Researcher: How does a binder grip a site where a tryptophan and a few small hydrophobic side chains lie among charges of both signs? The target is 7,8-dihydroneopterin aldolase from Gammaproteobacteria, and the design is a 90-residue minibinder.

Target sequence: MDTVLIEGLALEAVIGVYKWEQQIHQRLLLDLELGCDIARAARDDDLSATLDYAAISARLQKFCNEHRFELVETFAERMAELLQQAFGVTWVRLTLRKPGAVVDAAFVGIRIERGQREG

Starting binder: SKARRREMVYQLVPLIRRLAARSGDHEEAEEIGLIVAFFQDDEAFLRRALRRARAVAGLSPLEQLREVLAEAKRYARETGREGEVEELLQ

Modeller: Every structure and outcome here comes from computation, with nothing measured at the bench. The binder's first helix reaches from target Glu12 and Arg27 to the loop carrying Val103 and Asp104, while its second lies against target Lys19, Trp20, Gln23 and Ile24. Each round mutates the reference, meaning the best binder so far, and is compared with it.

Researcher: Round 1 is I16R/A21I, in helix 1. Ile16 rests on target Trp20, and Ala21 grazes target Val103. What happens?

Modeller: Predicted binding is greatly reduced, and no reliable bound arrangement emerges. Putting a charge in place of a hydrophobic contact may be costly, though the added bulk at position 21 could also matter.

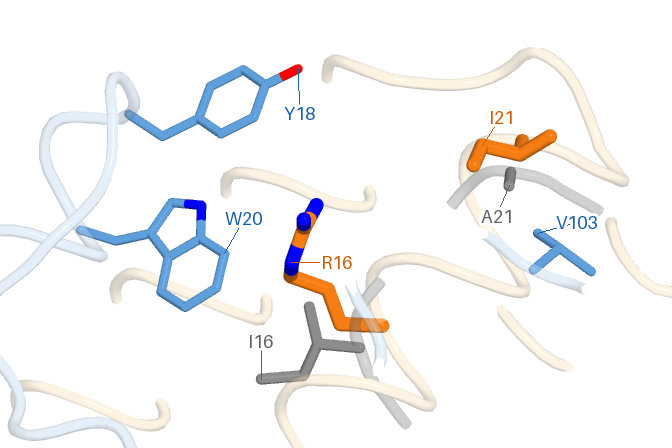
I16R/A21I near target Tyr18, Trp20 and Val103, with old side chains gray, new ones orange and target residues blue. The close-ups each come from a single predicted structure, whose polar contacts are dashed; the description keeps to bonds found in a majority of the models.

Researcher: What about E7D/Q40A? Glu7 forms a salt bridge with target Arg27, and Gln40, in a loop, hydrogen-bonds to the backbone of target Gln23.

Modeller: Computed binding goes down, and the binder's placement is uncertain. Aspartate has less reach and alanine cannot make a side-chain hydrogen bond, so either link might suffer.

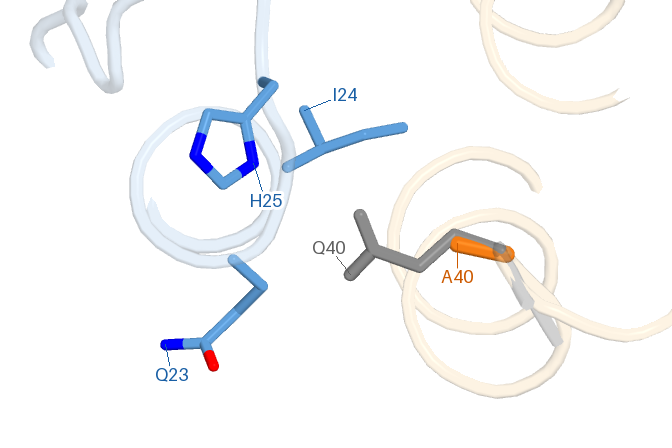
Q40A beside target Gln23, Ile24 and His25.

Researcher: Round 3 is V13K/G33S. Val13 sits against target Trp20, Ile24 and Gln26, while Gly33, in helix 2, just brushes that tryptophan.

Modeller: The calculation strongly disfavors the pair and cannot settle on a complex. Burying lysine's charge on a largely hydrophobic patch is a plausible cause, but serine's share is unknown.

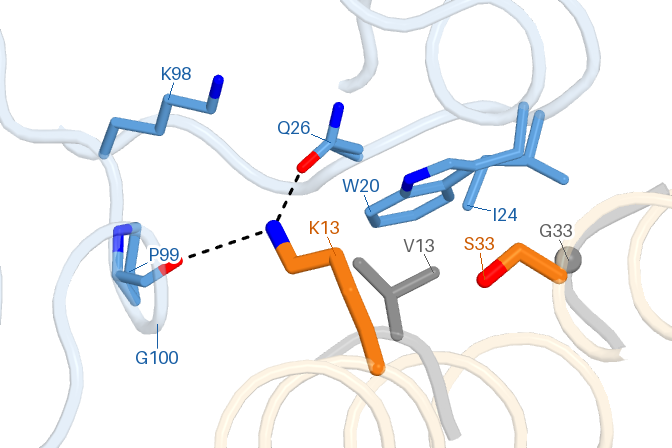
V13K/G33S with target Trp20, Ile24, Gln26 and Lys98.

Researcher: And A21L/E30Y? Ala21 lightly touches target Val103, and Glu30, in helix 2, lies against target Lys19 and Trp20.

Modeller: This is predicted to weaken binding. There is no trustworthy geometry to inspect, but either larger side chain might crowd the interface.

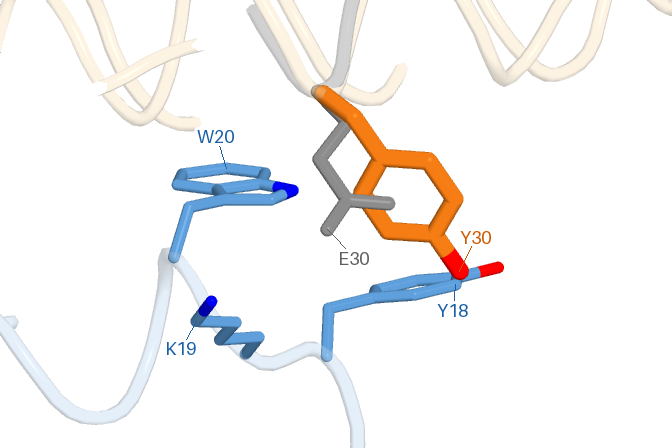
E30Y near target Tyr18, Lys19 and Trp20.

Researcher: Round 5 is Y10R/L34E. Tyr10 hydrogen-bonds to target Glu12 and contacts Gln26 and Arg27; Leu34 leans on target Lys19 and Trp20.

Modeller: Predicted binding is essentially unchanged, so the start remains the reference. Arg10 pairs with target Glu12, though close to the like charge of Arg27, and Glu34 pairs with target Lys19. Binder Arg6 and Glu7 lose their salt bridges, so gains and losses may cancel.

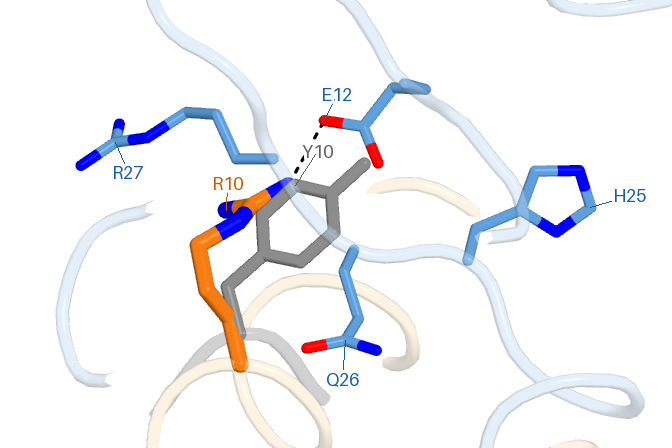
Y10R among target Glu12, His25, Gln26 and Arg27.

Researcher: How does Y10F/R22K/E31Q fare? Tyr10 has that hydrogen bond, Arg22 touches target Val103 and pairs with Asp104, and Glu31 has no steady target contact.

Modeller: Computed binding stays about level, and the mutations are not kept. Phe10 lies across target Glu12, His25, Gln26 and Arg27, while Lys22 retains target Val103 without the salt bridge. Neither that bridge nor the tyrosine hydroxyl seems essential here.

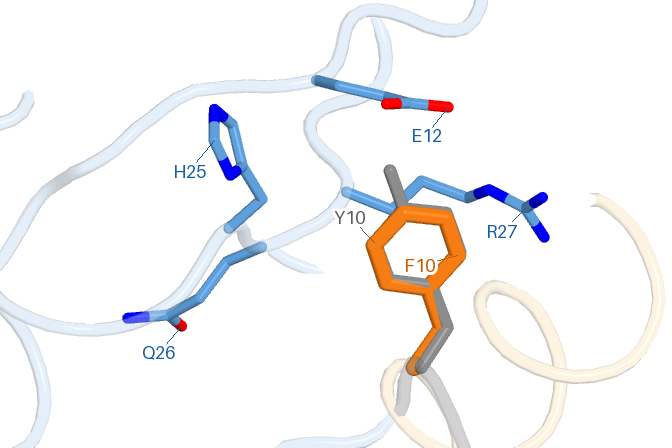
Y10F with target Glu12, His25, Gln26 and Arg27.

Researcher: Round 7, Y10V/G33I, replaces the ring over target Glu12, Gln26 and Arg27, and the glycine beside target Trp20.

Modeller: It is disfavored by the calculation, with no dependable placement. Valine may cover too little surface, or isoleucine's branching near the backbone may fit poorly beside the tryptophan.

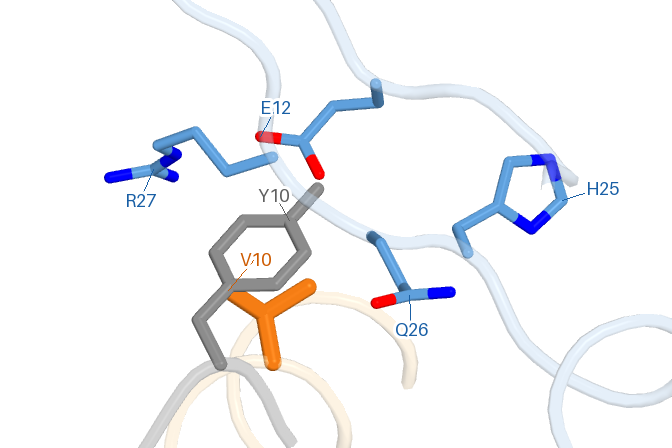
Y10V beside target Glu12, His25, Gln26 and Arg27.

Researcher: What of R22Y/L34E? Arg22 meets target Val103 and Asp104, and Leu34 meets target Lys19 and Trp20.

Modeller: Predicted binding is about the same, and the reference stands. Tyr22 touches target Val103 and hydrogen-bonds to Asp104, while Glu34 contacts target Trp20. Binder Arg18 takes over the salt bridge, perhaps helping offset packing lost by binder Val13 and Glu30.

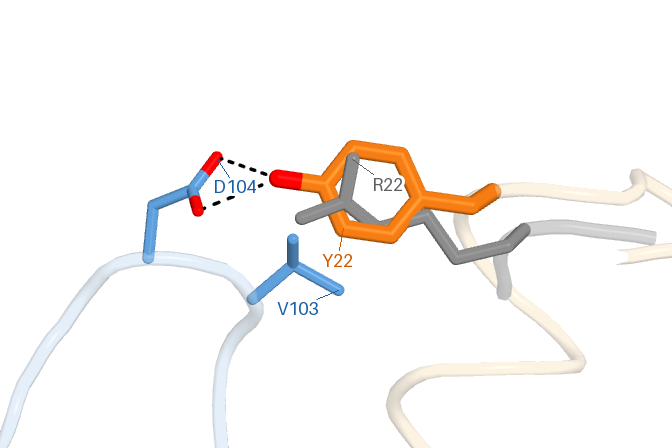
R22Y next to target Val103 and Asp104.

Researcher: Round 9 is E7Q/I16G/E30I. Glu7 pairs with target Arg27, and both Ile16 and Glu30 touch target Trp20.

Modeller: Predicted binding is reduced, and the complex is poorly defined. Glycine removes a packing side chain and tends to loosen helices, making it one suspect among the three.

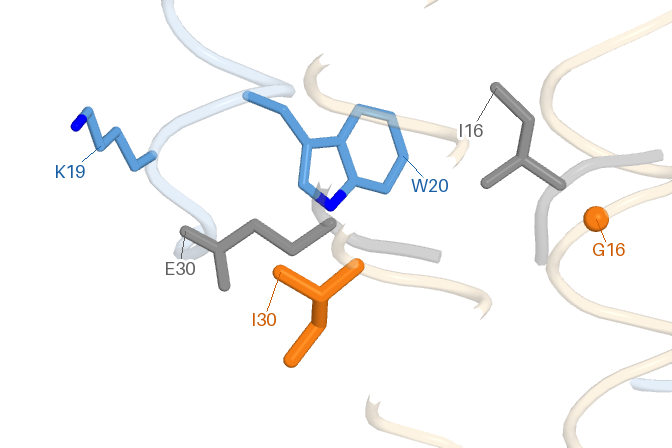
I16G/E30I near target Lys19 and Trp20.

Researcher: And L34E/A37I/Q40L? Leu34 contacts target Lys19 and Trp20, Ala37 sits against target Gln23 and Ile24, and Gln40 bonds to the target backbone.

Modeller: Computed binding goes down sharply, leaving no credible arrangement. L34E appeared in two neutral rounds, so crowding at position 37 or losing the hydrogen-bonding amide at 40 seems the likelier cause.

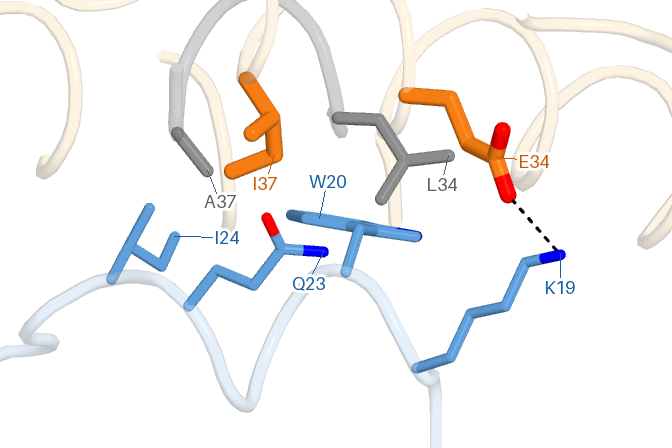
L34E/A37I with target Lys19, Trp20, Gln23 and Ile24.

Researcher: Round 11 is G33F/Q40N. Gly33 scarcely reaches target Trp20, and Gln40 bonds to the backbone of target Gln23.

Modeller: The pair is predicted to strengthen binding and becomes the reference. Phe33 packs against target Trp20, as does binder Ala37. Asn40 keeps the backbone bond and adds contact with target Ile24. The new packing probably outweighs binder Tyr10's lost hydrogen bond and Val13's reduced contact, though neither mutation can be credited alone.

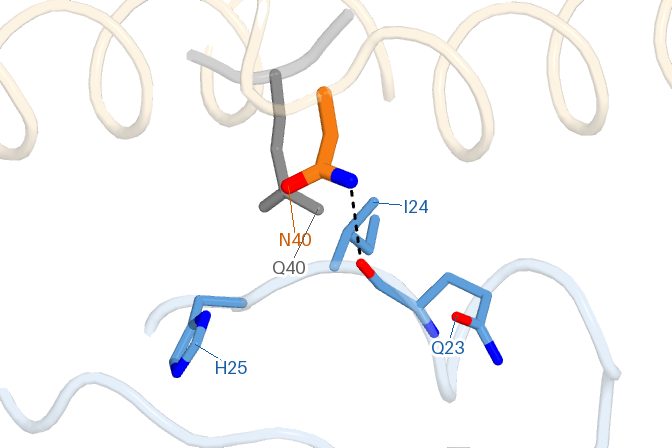
Q40N beside target Gln23, Ile24 and His25.

Researcher: On that reference, what does R6K/R22P do? Arg6 pairs with target Glu12 and hydrogen-bonds to His25; Arg22 pairs with target Asp104.

Modeller: It is heavily disfavored by the calculation, and the contacts cannot be resolved. Proline may distort helix 1, and lysine may not reproduce arginine's spread of hydrogen bonds.

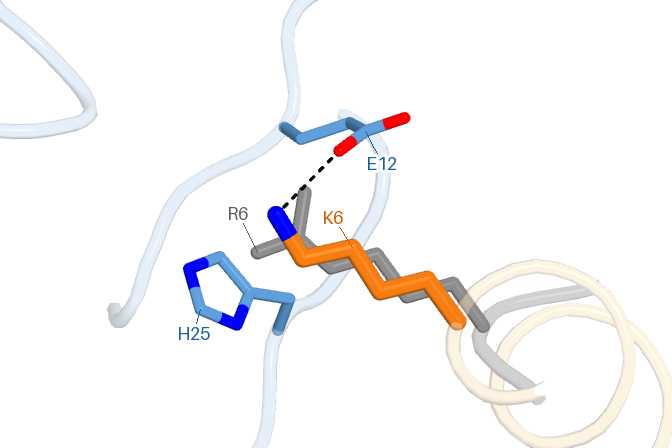
R6K near target Glu12 and His25.

Researcher: Round 13 is V9M/R18E, both in helix 1. Val9 rests on target Ile24, and Arg18 skims target Val103.

Modeller: Computed binding goes down. Met9 still meets target Ile24 and Glu18 packs against target Val103, but binder Asn40 loses its contact with that isoleucine. Methionine might disturb the local fit, or glutamate might be repelled by target Asp104.

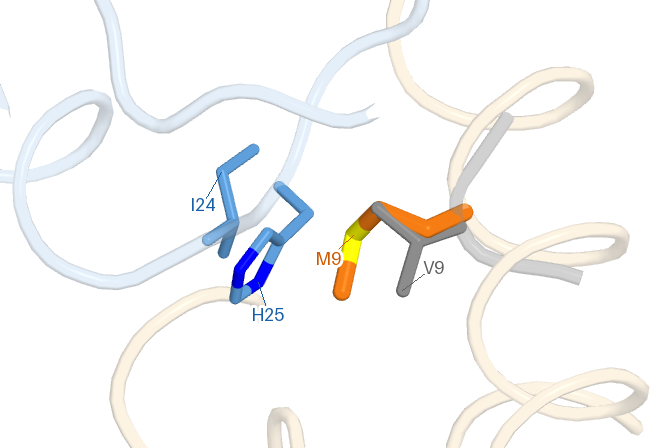
V9M beside target Ile24 and His25.

Researcher: What about Y10H/F33W/A37L? Tyr10 covers target Glu12 and His25 through Arg27, Phe33 touches target Trp20, and Ala37 touches target Trp20 and Gln23.

Modeller: Predicted binding is much reduced, with no convincing bound structure. Enlarging two neighbors on helix 2 may overfill the space beside the target's tryptophan, and histidine could contribute too.

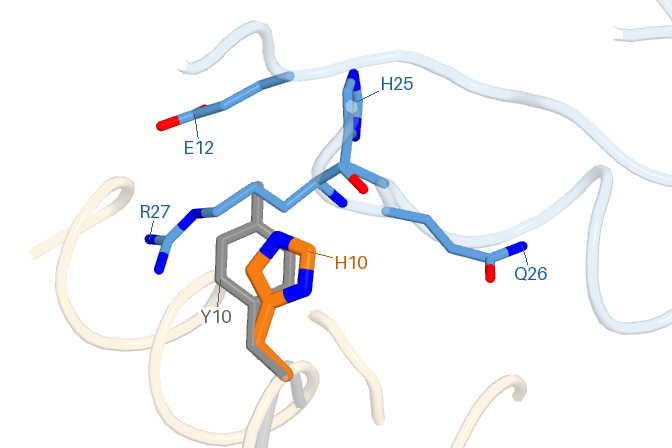
Y10H, laid onto the earlier design's pose, with target Glu12, His25, Gln26 and Arg27.

Researcher: Round 15 is Y10R/P14F/A20E. Tyr10 covers that same patch, while Pro14 and Ala20, also in helix 1, make no lasting target contact.

Modeller: Computed binding goes up, and all three carry forward. Phe14 reaches target Gly100, binder Arg18 settles onto target Val103, and Glu20 has no steady partner. Arg10 lies against target Arg27 despite their like charges, and binder Arg6 and Glu7 lose their salt bridges. Replacing proline plausibly steadies the helix while adding surface, but that effect is not isolated.

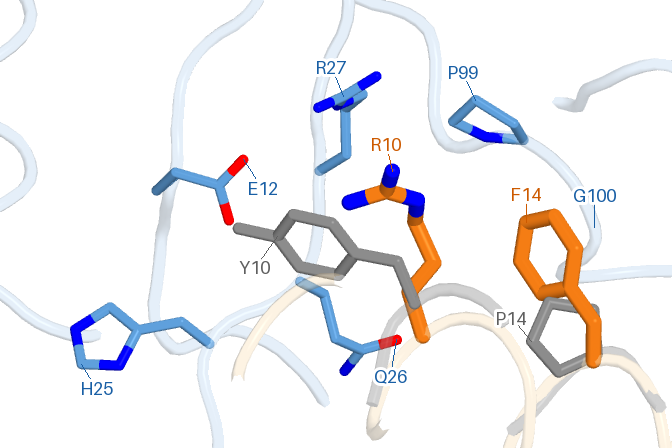
Y10R/P14F with target Glu12, Arg27, Pro99 and Gly100.

Researcher: And R6P/R10L? Arg6 now hydrogen-bonds to target His25, and Arg10 lies along target Arg27.

Modeller: This is predicted to weaken binding greatly. Pro6 makes no steady contact, and Leu10 touches target Gln26 instead. The lost hydrogen bond and a proline within the helix may both matter.

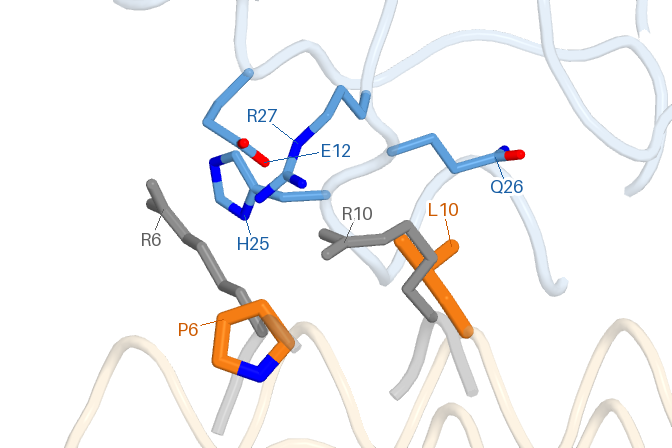
R6P/R10L near target Glu12, His25, Gln26 and Arg27.

Researcher: Round 17 is F33G/L50A/R52V. Phe33 sits on target Trp20; Leu50 and Arg52, in helix 3, have no stable target contact.

Modeller: Predicted binding is reduced. Gly33 hardly reaches the tryptophan, and Ala50 and Val52 remain uninvolved. That fits a useful role for the phenyl ring, although the helix 3 mutations could affect the fold.

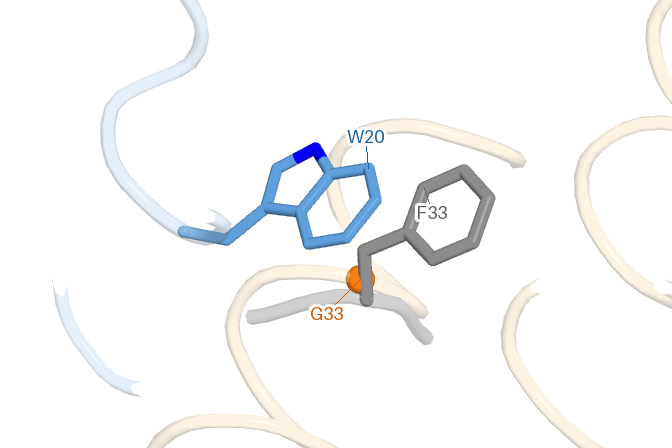
F33G beside target Trp20.

Researcher: How about I32A/L34I, in helix 2? Ile32 has no steady target contact, and Leu34 by now only grazes target Trp20.

Modeller: The calculation favors it, making it the reference. Ile34 packs against the tryptophan, while Ala32 stays out of contact. Binder Arg17 and Asn40 regain hydrogen bonds to target Gln26 and the Gln23 backbone, respectively. The two mutations may together seat the helices better.

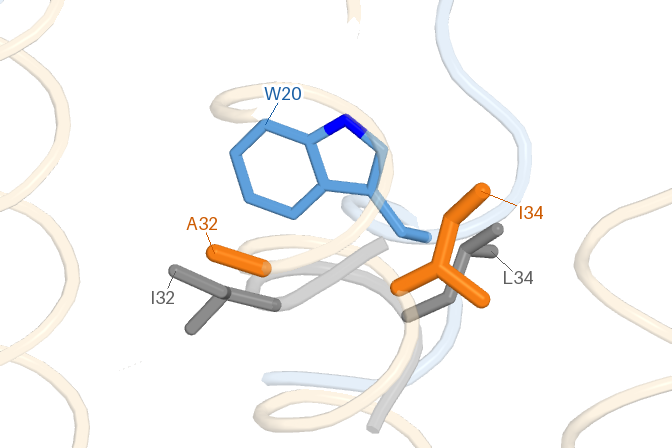
I32A/L34I with target Trp20.

Researcher: Round 19 is R6L/R10Q. Arg6 bonds to target His25, and Arg10, still against target Arg27, now forms a salt bridge with target Glu12.

Modeller: Computed binding goes down. Leu6 touches target Glu12 and His25, and Gln10 touches target Arg27, but both polar links vanish, as does binder Arg17's bond to target Gln26. Packing alone apparently does not replace them.

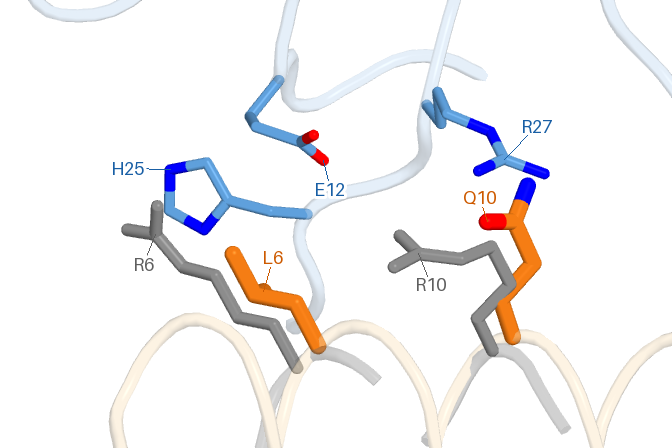
R6L/R10Q near target Glu12, His25 and Arg27.

Researcher: Which design is best overall?

Modeller: The one from round 18, carrying Y10R/P14F/A20E/I32A/G33F/L34I/Q40N. Its predicted binding is greatly improved over the start, and its interface is modelled with confidence.

Final binder: SKARRREMVRQLVFLIRRLEARSGDHEEAEEAFIIVAFFNDDEAFLRRALRRARAVAGLSPLEQLREVLAEAKRYARETGREGEVEELLQ

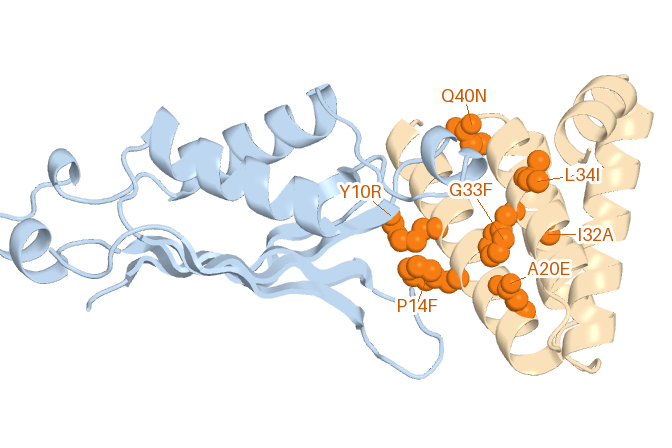
The whole final complex, with the target pale blue, the binder pale orange and side chains that differ from the start as orange spheres.

Researcher: So what does this target want from a binder?

Modeller: The predictions favor a fitted hydrophobic surround for target Trp20, made by binder Val13, Phe33, Ile34 and a small Ala37. Binder Val9 covers target Ile24, Phe14 covers target Pro99 and Gly100, and Arg18 and Ala21 meet target Val103.

Around that packing, they favor long, basic side chains: Arg6 for target His25, Arg10 for target Glu12, and Arg17, never varied, for target Glu21 and Gln26. An amide at binder position 40 suits the backbone of target Gln23. There is some latitude, since position 10 also accommodates tyrosine or phenylalanine in the starting design, and Arg22, facing target Asp104, can there be lysine or tyrosine.

They disfavor combinations that put proline or glycine into helix 1, positive charge at binder positions 13 or 16, or extra bulk at 21 or 37, and those that remove Arg6, Phe33 or the amide at 40. Because every round combines mutations, each single-position preference remains an inference.